# Mutating a minibinder against a type 1 fimbrial protein

The target is a type 1 fimbrial protein from Gammaproteobacteria.

Target sequence: MKKFISSILLTASTLPTLAFAEQANTINFRGEVTSQTCNVSINGETTSPVVLMPTVSSSVLTTAGQTAGNTGFSIEIKDCTQASKAKAWIYTALNGSNGNVLNTGGTASNVEIRLLDGVTQQQVFMTHATSQATISSSGTASIPLVAQYYSTGNTTAGSVIGTAMYIMAYE

Starting binder sequence: NKVKKRFFRLRWLGKAKLSNGKIEYGPFTVYLLTEEDENGNLHILKKIIVPEDELSEEERKEVEEMKKSL

Modelled complex:
């Protein structure tokens, strides 16, 4: 095989390289058919939204029950013309005993993420929904929430990365 | 006051405990059969967590039974 540049591949040897190329025109379809038509996002993102919380000193999280880093965010609803009200619960697959989001992805110990209803400041989880939001005639609504660090006592320095889902109900 | 059953099919990317006892990162498919009480509290009646799109025959039948209970 005289090489010319054709062996690119290859690597890989036998593939045309094109590199083609190919990938520039690929369209991937992913979707779901559902009886609900409402579109939901957090901070403008529908698939993997991020709520970025501030850096806080571990010195303000030394006693169980201390909180810090309150961060407002909202669940945004649009295109929801067949319902008049919406509410949400927060789900996590691995749970602790405090109804908080666990720091499963981060390195700090003895800290969780507590979620509060932005209207009532009551904790939100599976056992307590958000306040209901009224959906406008144009199909829009906003459900305000607050995230906060929650100490389980002597929080250590490190990263905090929690994962949660919202579960919607409409009326 | 009427108690309301709700069924959810969720895509979970975080850590979960699988049926074999291992704790792993997603993606998983989570099926929840729930019941909303008169105070708006959501109680999980049944939960199935599997690697995305990997239902066994038994799990598939169980999901269909959950849907029929609505």
């Amino acid at each position: 095989m005289k090489k010319f540049i054709s062996s690119i591949l290859l690597t890989a040897s036998t593939l045309p390289t094109l590199a083609f190329a190919e990938q520039a025109n690929t369209i991937n379809f992913r979707g779901e058919v559902t009886s609900q038509t409402c579109n939901v996002s957090i901070n403008g993102e529908t698939t993997s939204p991020v709520v970025l919380m501030p850096t806080v000193s571990s010195s303000v999280l030394t006693t169980a029950g201390q909180t810090a880093g309150n961060t407002g965010f909202s669940i945004e609803i649009k295109d929801c013309t067949q319902a008049s009200k919406a509410k949400a619960w927060i789900y996590t697959a691995l749970n602790g005993s405090n109804g908080n989001v666990l720091n499963t992805g981060g390195t700090a110990s003895n800290v969780e993420i507590r979620l509060l209803d932005g209207v009532t400041q009551q904790q939100v989880f599976m056992t307590h929904a958000t306040s209901q939001a009224t959906i406008s005639s144009s199909g829009t609504a906003s459900i305000p929430l607050v995230a906060q660090y929650y100490s389980t006592g002597n929080t250590t320095a490190g990263s905090v990365i929690g994962t949660a889902m919202y579960i919607m109900a409409y009326e | 006051n009427k108690v309301k059953k709700r069924f959810f099919r969720l895509r979970w990317l975080g850590k979960a405990k699988l049926s074999n006892g291992k704790i792993e990162y997603g993606p998983f498919t989570v099926y929840l059969l729930t019941e909303e009480d008169e105070n708006g509290n959501l109680h999980i009646l049944k939960k199935i967590i599997v690697p995305e799109d990997e239902l066994s025959e038994e799990e598939r039948k169980e999901v269909e039974e959950m849907k029929k209970s609505l």

All structures and outcomes here are computed predictions, and no binding has been measured.

## Trial 1

What happens when the starting binder changes from K to I at position 47?

Prediction: The mutation is predicted to be very harmful, and the starting design remains the running best. K47, on the binder's third strand, only grazes target Y91 and A93. With isoleucine there, the binder cannot be placed reliably on the target. The site may prefer a polar side chain, though such faint contacts do not explain so large a loss.

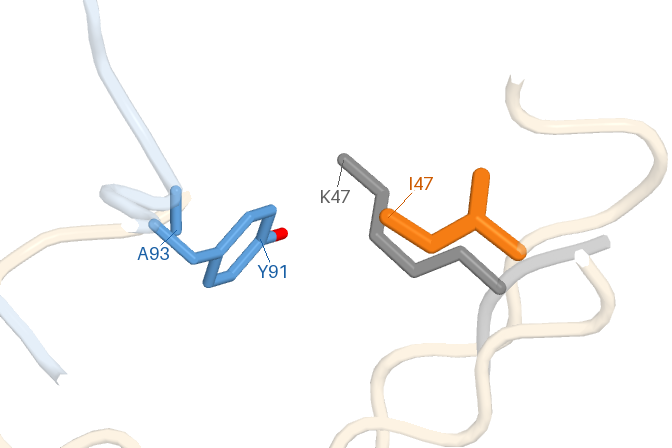
K to I at position 47 near target Y91 and A93, with the old side chain gray, the new one orange and target residues blue. Dashes in these pictures mark polar contacts in a single prediction; the text follows the consensus of the predictions, so the two can differ.

## Trial 2

How does the binder respond to G to E at position 14?

Prediction: Predicted affinity decreases, so glycine stays. On the first strand, G14 lies just within reach of target T163, and glutamate rests against it. The binder shifts, bringing its L10 to target E32 and its L13 to target R30. However, binder W12 leaves target Y91, and binder K15 loses its packing and hydrogen bond with target T104. Making room for a side chain seems to cost more than it returns.

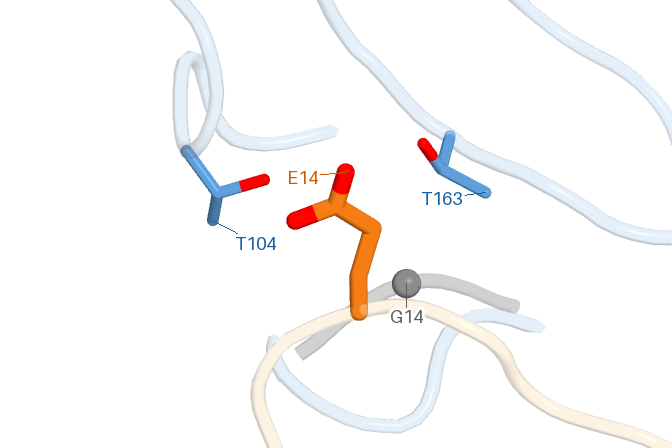
G to E at position 14, with target T104 and T163.

## Trial 3

What comes of pairing W to F at position 12 with K to E at position 47?

Prediction: The pair is predicted to be tolerated, but brings no gain and is not kept. The smaller ring at position 12 still meets target A93, T163 and M165 but gives up Y91, T92 and A164. Binder E47 gains a hydrogen bond to target Y91, while in the shifted pose binder K15 loses its bond to the target T104 backbone. Gains and losses may cancel.

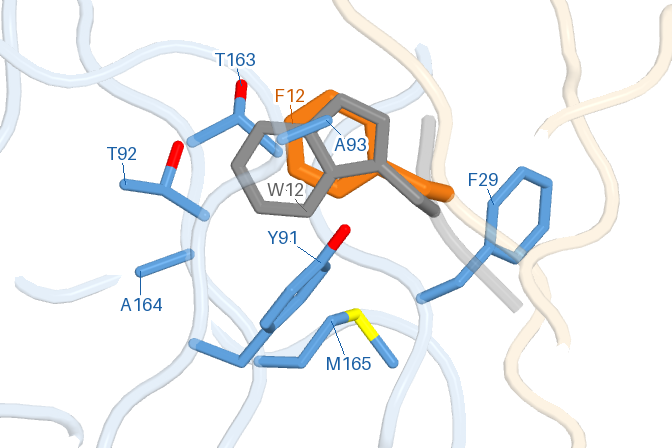
W to F at position 12, with target residues including Y91, A93, T163 and M165.

## Trial 4

What is the effect of L to G at position 13 together with L to T at position 42?

Prediction: Predicted affinity increases, and both mutations enter the running best. Position 13 hardly engages the target in either form. Binder L42 lies against target W89 and M126, with a backbone hydrogen bond to M126. Threonine keeps both neighbors, moves the backbone bond to target T127 and adds a hydrogen bond to W89.

As the pose shifts, binder W12, G40 and N41 lose contacts with target Y91, W89 and T127, respectively. Threonine's ability to pack and hydrogen-bond at once may outweigh this, but the trial does not separate the two mutations.

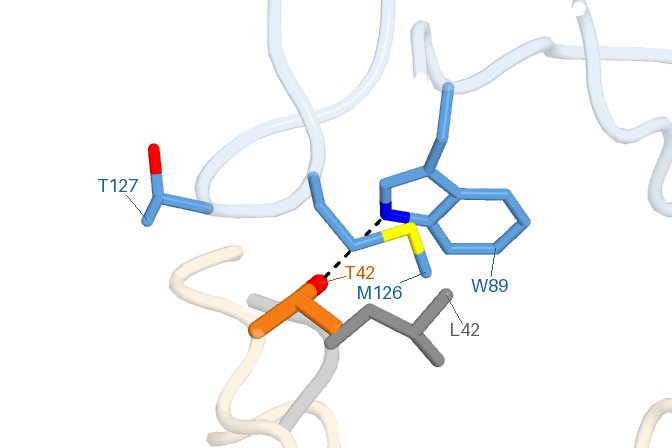
L to T at position 42, with target W89, M126 and T127.

## Trial 5

Does R to K at position 6 make a difference?

Prediction: It is predicted to be severely damaging, and arginine is retained. R6, on the binder's first strand, leans on target W89 despite the nearby positive charge of target K87. The lysine variant has no dependable bound arrangement. Since the charge is unchanged, the important feature may be arginine's flat guanidinium group, which suits an aromatic ring.

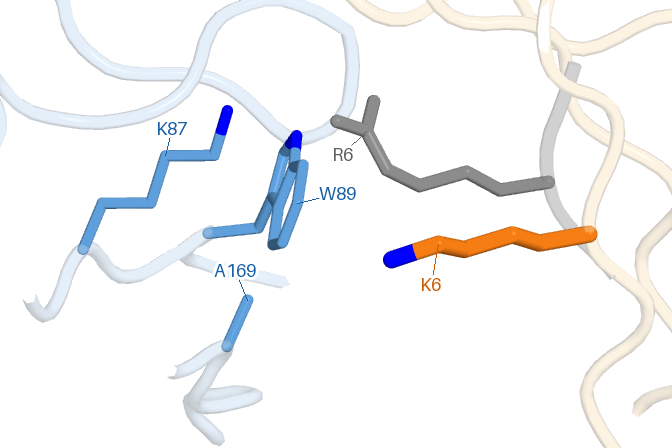
R to K at position 6, with target K87, W89 and A169.

## Trial 6

How does L to E at position 10 fare?

Prediction: Predicted affinity decreases sharply, so leucine stays. L10, on the binder's first strand, nestles among target E32, Y91, M165 and I167. With glutamate, the complex is too uncertain to describe. A carboxylate is probably a poor fit for this largely hydrophobic patch, particularly beside the negative charge of E32.

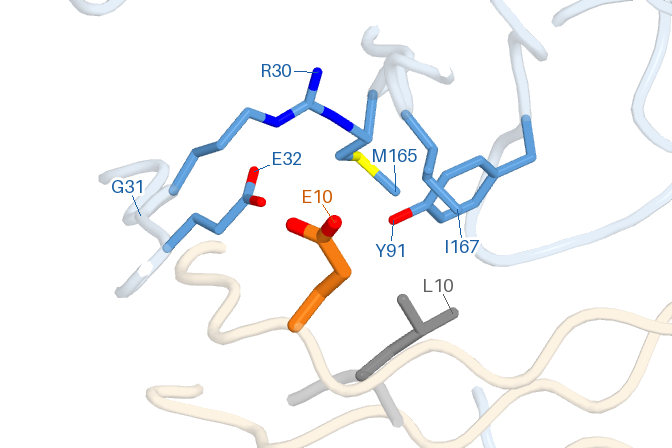
L to E at position 10, with target residues including E32, Y91, M165 and I167.

## Trial 7

What follows from R to N at position 11 plus W to Y at position 12?

Prediction: The combination is predicted to be very harmful and is dropped. Binder position 11 loses its backbone hydrogen bond to target E32. Tyrosine at position 12 bonds to the backbone of target A93 but no longer covers T92 and A164. Target Y91 also loses binder L10 while gaining binder K47. Reduced ring coverage may contribute, although the phenylalanine variant in trial 3 is tolerated, and neither mutation can be blamed alone.

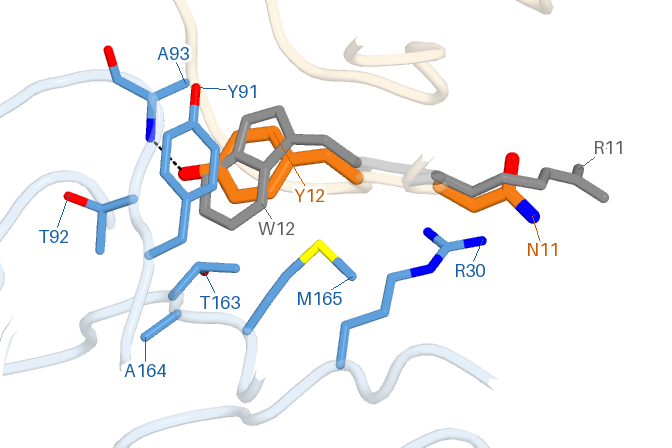
R to N at position 11 and W to Y at position 12, with target residues including R30, T92, A93 and A164.

## Trial 8

What does G to E at position 40 do?

Prediction: The mutation is predicted to be harmless but no improvement, so the running best is unchanged. G40, on the binder's third strand, skims target T127, H128 and A129. Glutamate likewise only brushes T127 and H128, apparently finding no partner for its charge.

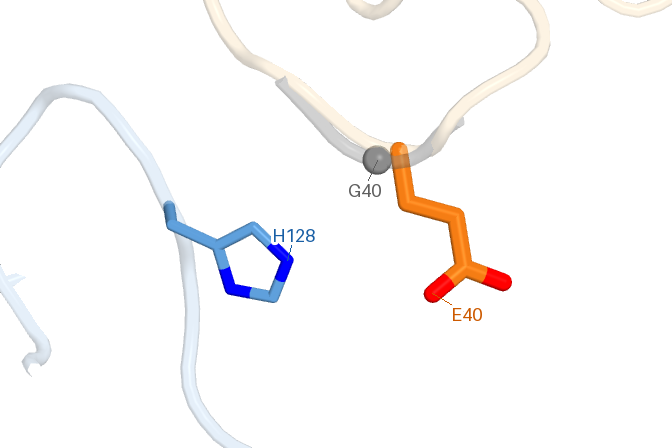
G to E at position 40, with target H128.

## Trial 9

What happens with K to E at position 47 on its own?

Prediction: This is predicted to be advantageous and is carried forward. Where lysine scarcely reaches target Y91 and A93, glutamate forms a hydrogen bond to Y91, whose hydroxyl is a natural donor for a carboxylate. The pose adjusts, and binder W12 regains its contact with Y91. The phenylalanine in trial 3 may have masked this benefit, although that design also differs at positions 13 and 42.

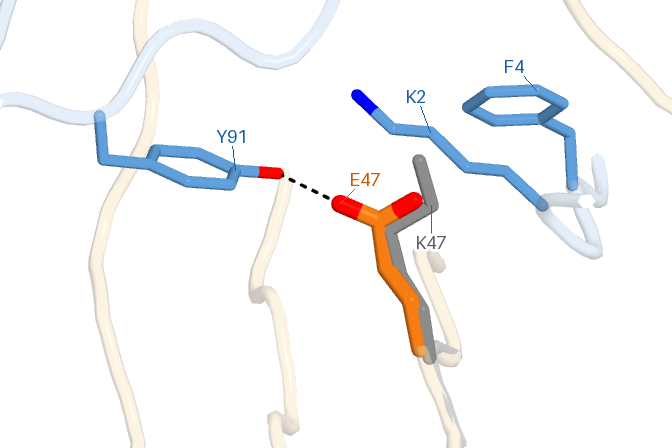
K to E at position 47, with the old binder laid onto the new pose and target K2, F4 and Y91 drawn.

## Trial 10

How does N to D at position 41 affect the design?

Prediction: Predicted affinity stays about level, and asparagine remains. Binder N41 sits at the fringe of target T127 and H128, whereas aspartate hydrogen-bonds to H128. With a shift in pose, the binder's G40 backbone also bonds to H128, and its L10 meets target E32. The new bonds may do little more than replace bonds to water.

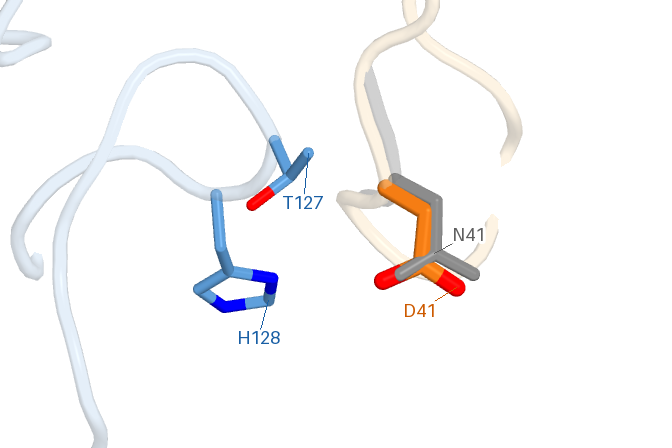
N to D at position 41, with target T127 and H128.

## Trial 11

What does G to E at position 40 do now that the binder carries E47?

Prediction: Here it is predicted to be helpful, and it joins the running best. Like glycine, the glutamate makes only glancing contact with target T127 and H128, so local contacts do not explain the gain. The binder does shift, setting its L10 against target E32. The contrast with trial 8 suggests that a mutation's value can depend on the rest of the sequence.

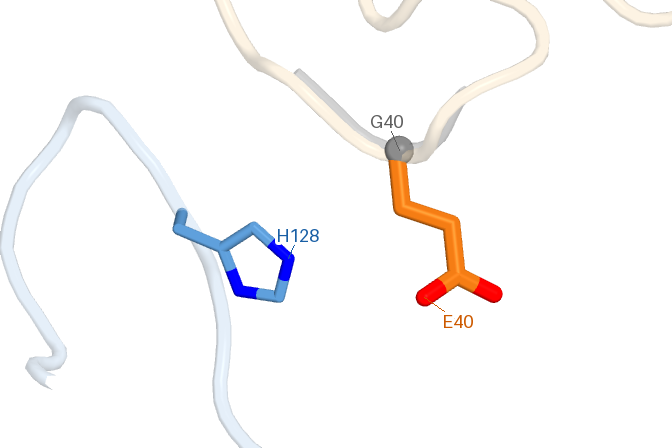
G to E at position 40, shown beside target H128.

## Trial 12

What results from P to N at position 27 combined with S to T at position 56?

Prediction: Predicted affinity increases, and both are kept. Neither position 27, on the binder's second strand, nor position 56, in a loop, contacts the target consistently before or after. Elsewhere, binder K17 gains a backbone-to-backbone hydrogen bond with target A93. Proline often disrupts strands, so removing it could help the sheet settle, but the separate contributions are unknown.

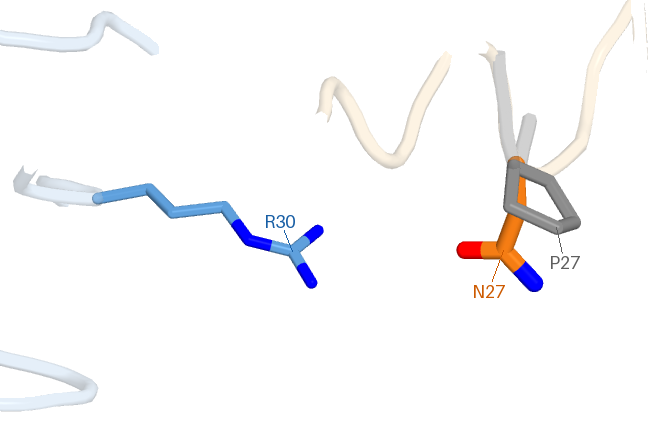
P to N at position 27, with target R30.

## Trial 13

How does the running best respond to T to L at position 42?

Prediction: Restoring leucine is predicted to be highly damaging, so threonine stays. The hydrogen bond to target W89 disappears, and the backbone bond moves from target T127 back to M126. Binder E40 trades its backbone bond to target H128 for a salt bridge with target K87, and binder E36 meets W89, apparently without making up the loss. This single reversal supports a role for threonine in the gain of trial 4.

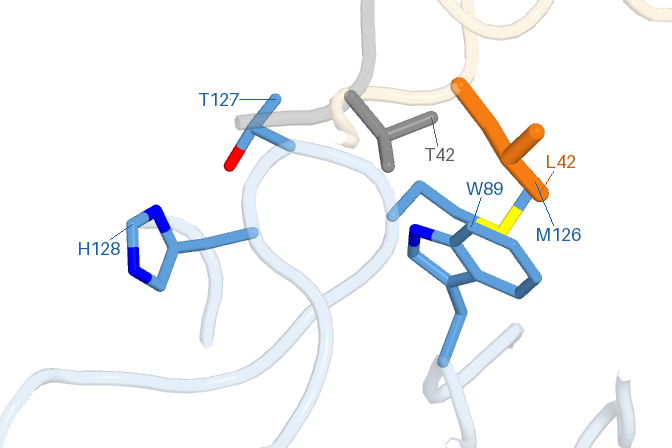
T to L at position 42, with target W89, M126, T127 and H128.

## Trial 14

Does R to E at position 11 change the outcome?

Prediction: The charge reversal is predicted to be tolerated, with no clear benefit, and is not adopted. Binder R11 only grazes target R30 and M165, while glutamate lies against R30 and forms a salt bridge with it. The cost of drawing both charges out of water may offset their attraction.

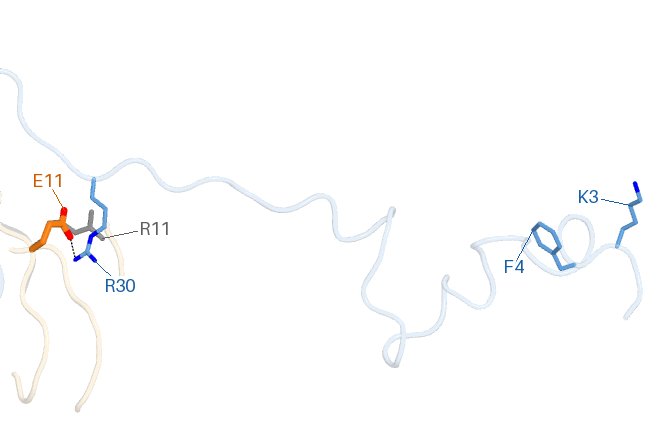
R to E at position 11, with target K3, F4 and R30.

## Trial 15

What is the effect of N to A at position 39?

Prediction: Predicted affinity is essentially unchanged, and the running best keeps asparagine. This binder loop position has only marginal contact with target H128 in either form, so the amide probably contributes little.

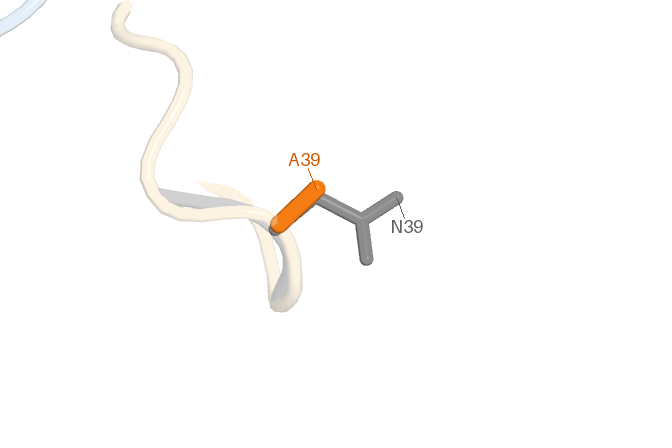
N to A at position 39, with no target residue close enough to be drawn.

## Trial 16

What comes of R to E at position 6 alongside E to K at position 40?

Prediction: A large decrease in predicted affinity follows, and neither mutation is kept. Binder position 6 loses its hold on target W89, and the backbone bond of position 40 moves from target H128 to K87. In the shifted pose, binder T34 reaches W89, but binder T42 loses its hydrogen bond to that ring. Losing arginine is a plausible cause given trial 5, though the new lysine may also contribute.

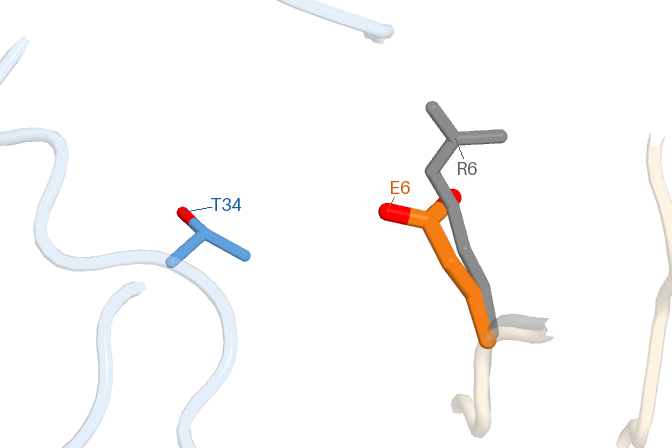
R to E at position 6, with the old binder laid onto the new pose and the target's own T34 drawn.

## Which design comes out best?

The design from trial 12 is the overall best, with a confidently modelled interface and a large predicted improvement over the start. It carries L to G at position 13, P to N at position 27, G to E at position 40, L to T at position 42, K to E at position 47 and S to T at position 56.

Final binder sequence: NKVKKRFFRLRWGGKAKLSNGKIEYGNFTVYLLTEEDENENTHILKEIIVPEDELTEEERKEVEEMKKSL

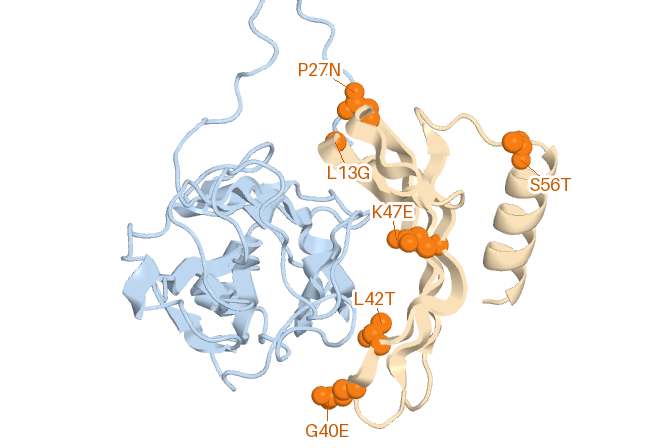
The whole final complex, with the target pale blue, the binder pale orange and side chains that differ from the start as orange spheres.

## What does this target want from a binder?

The predictions favor hydrophobic side chains over target Y91, M165 and I167, supplied by binder F8, L10, W12, V30 and L32. Nearby, binder K15, K17 and I23 cover target L94, and binder I44 covers target M126.

Around this core, they favor specific polar residues: arginine at position 6 against target W89, threonine at 42 bonding to target W89 and T127, and glutamate at 47 bonding to target Y91. Binder E36 pairs with target K87, while glutamate at 40 helps only once E47 is present.

They disfavor glutamate at binder positions 10 and 14, lysine at 6, leucine at 42 and isoleucine at 47. Neither design with a smaller ring at 12 improves on tryptophan, and extra polar bonds from positions 11 and 41 bring no predicted gain.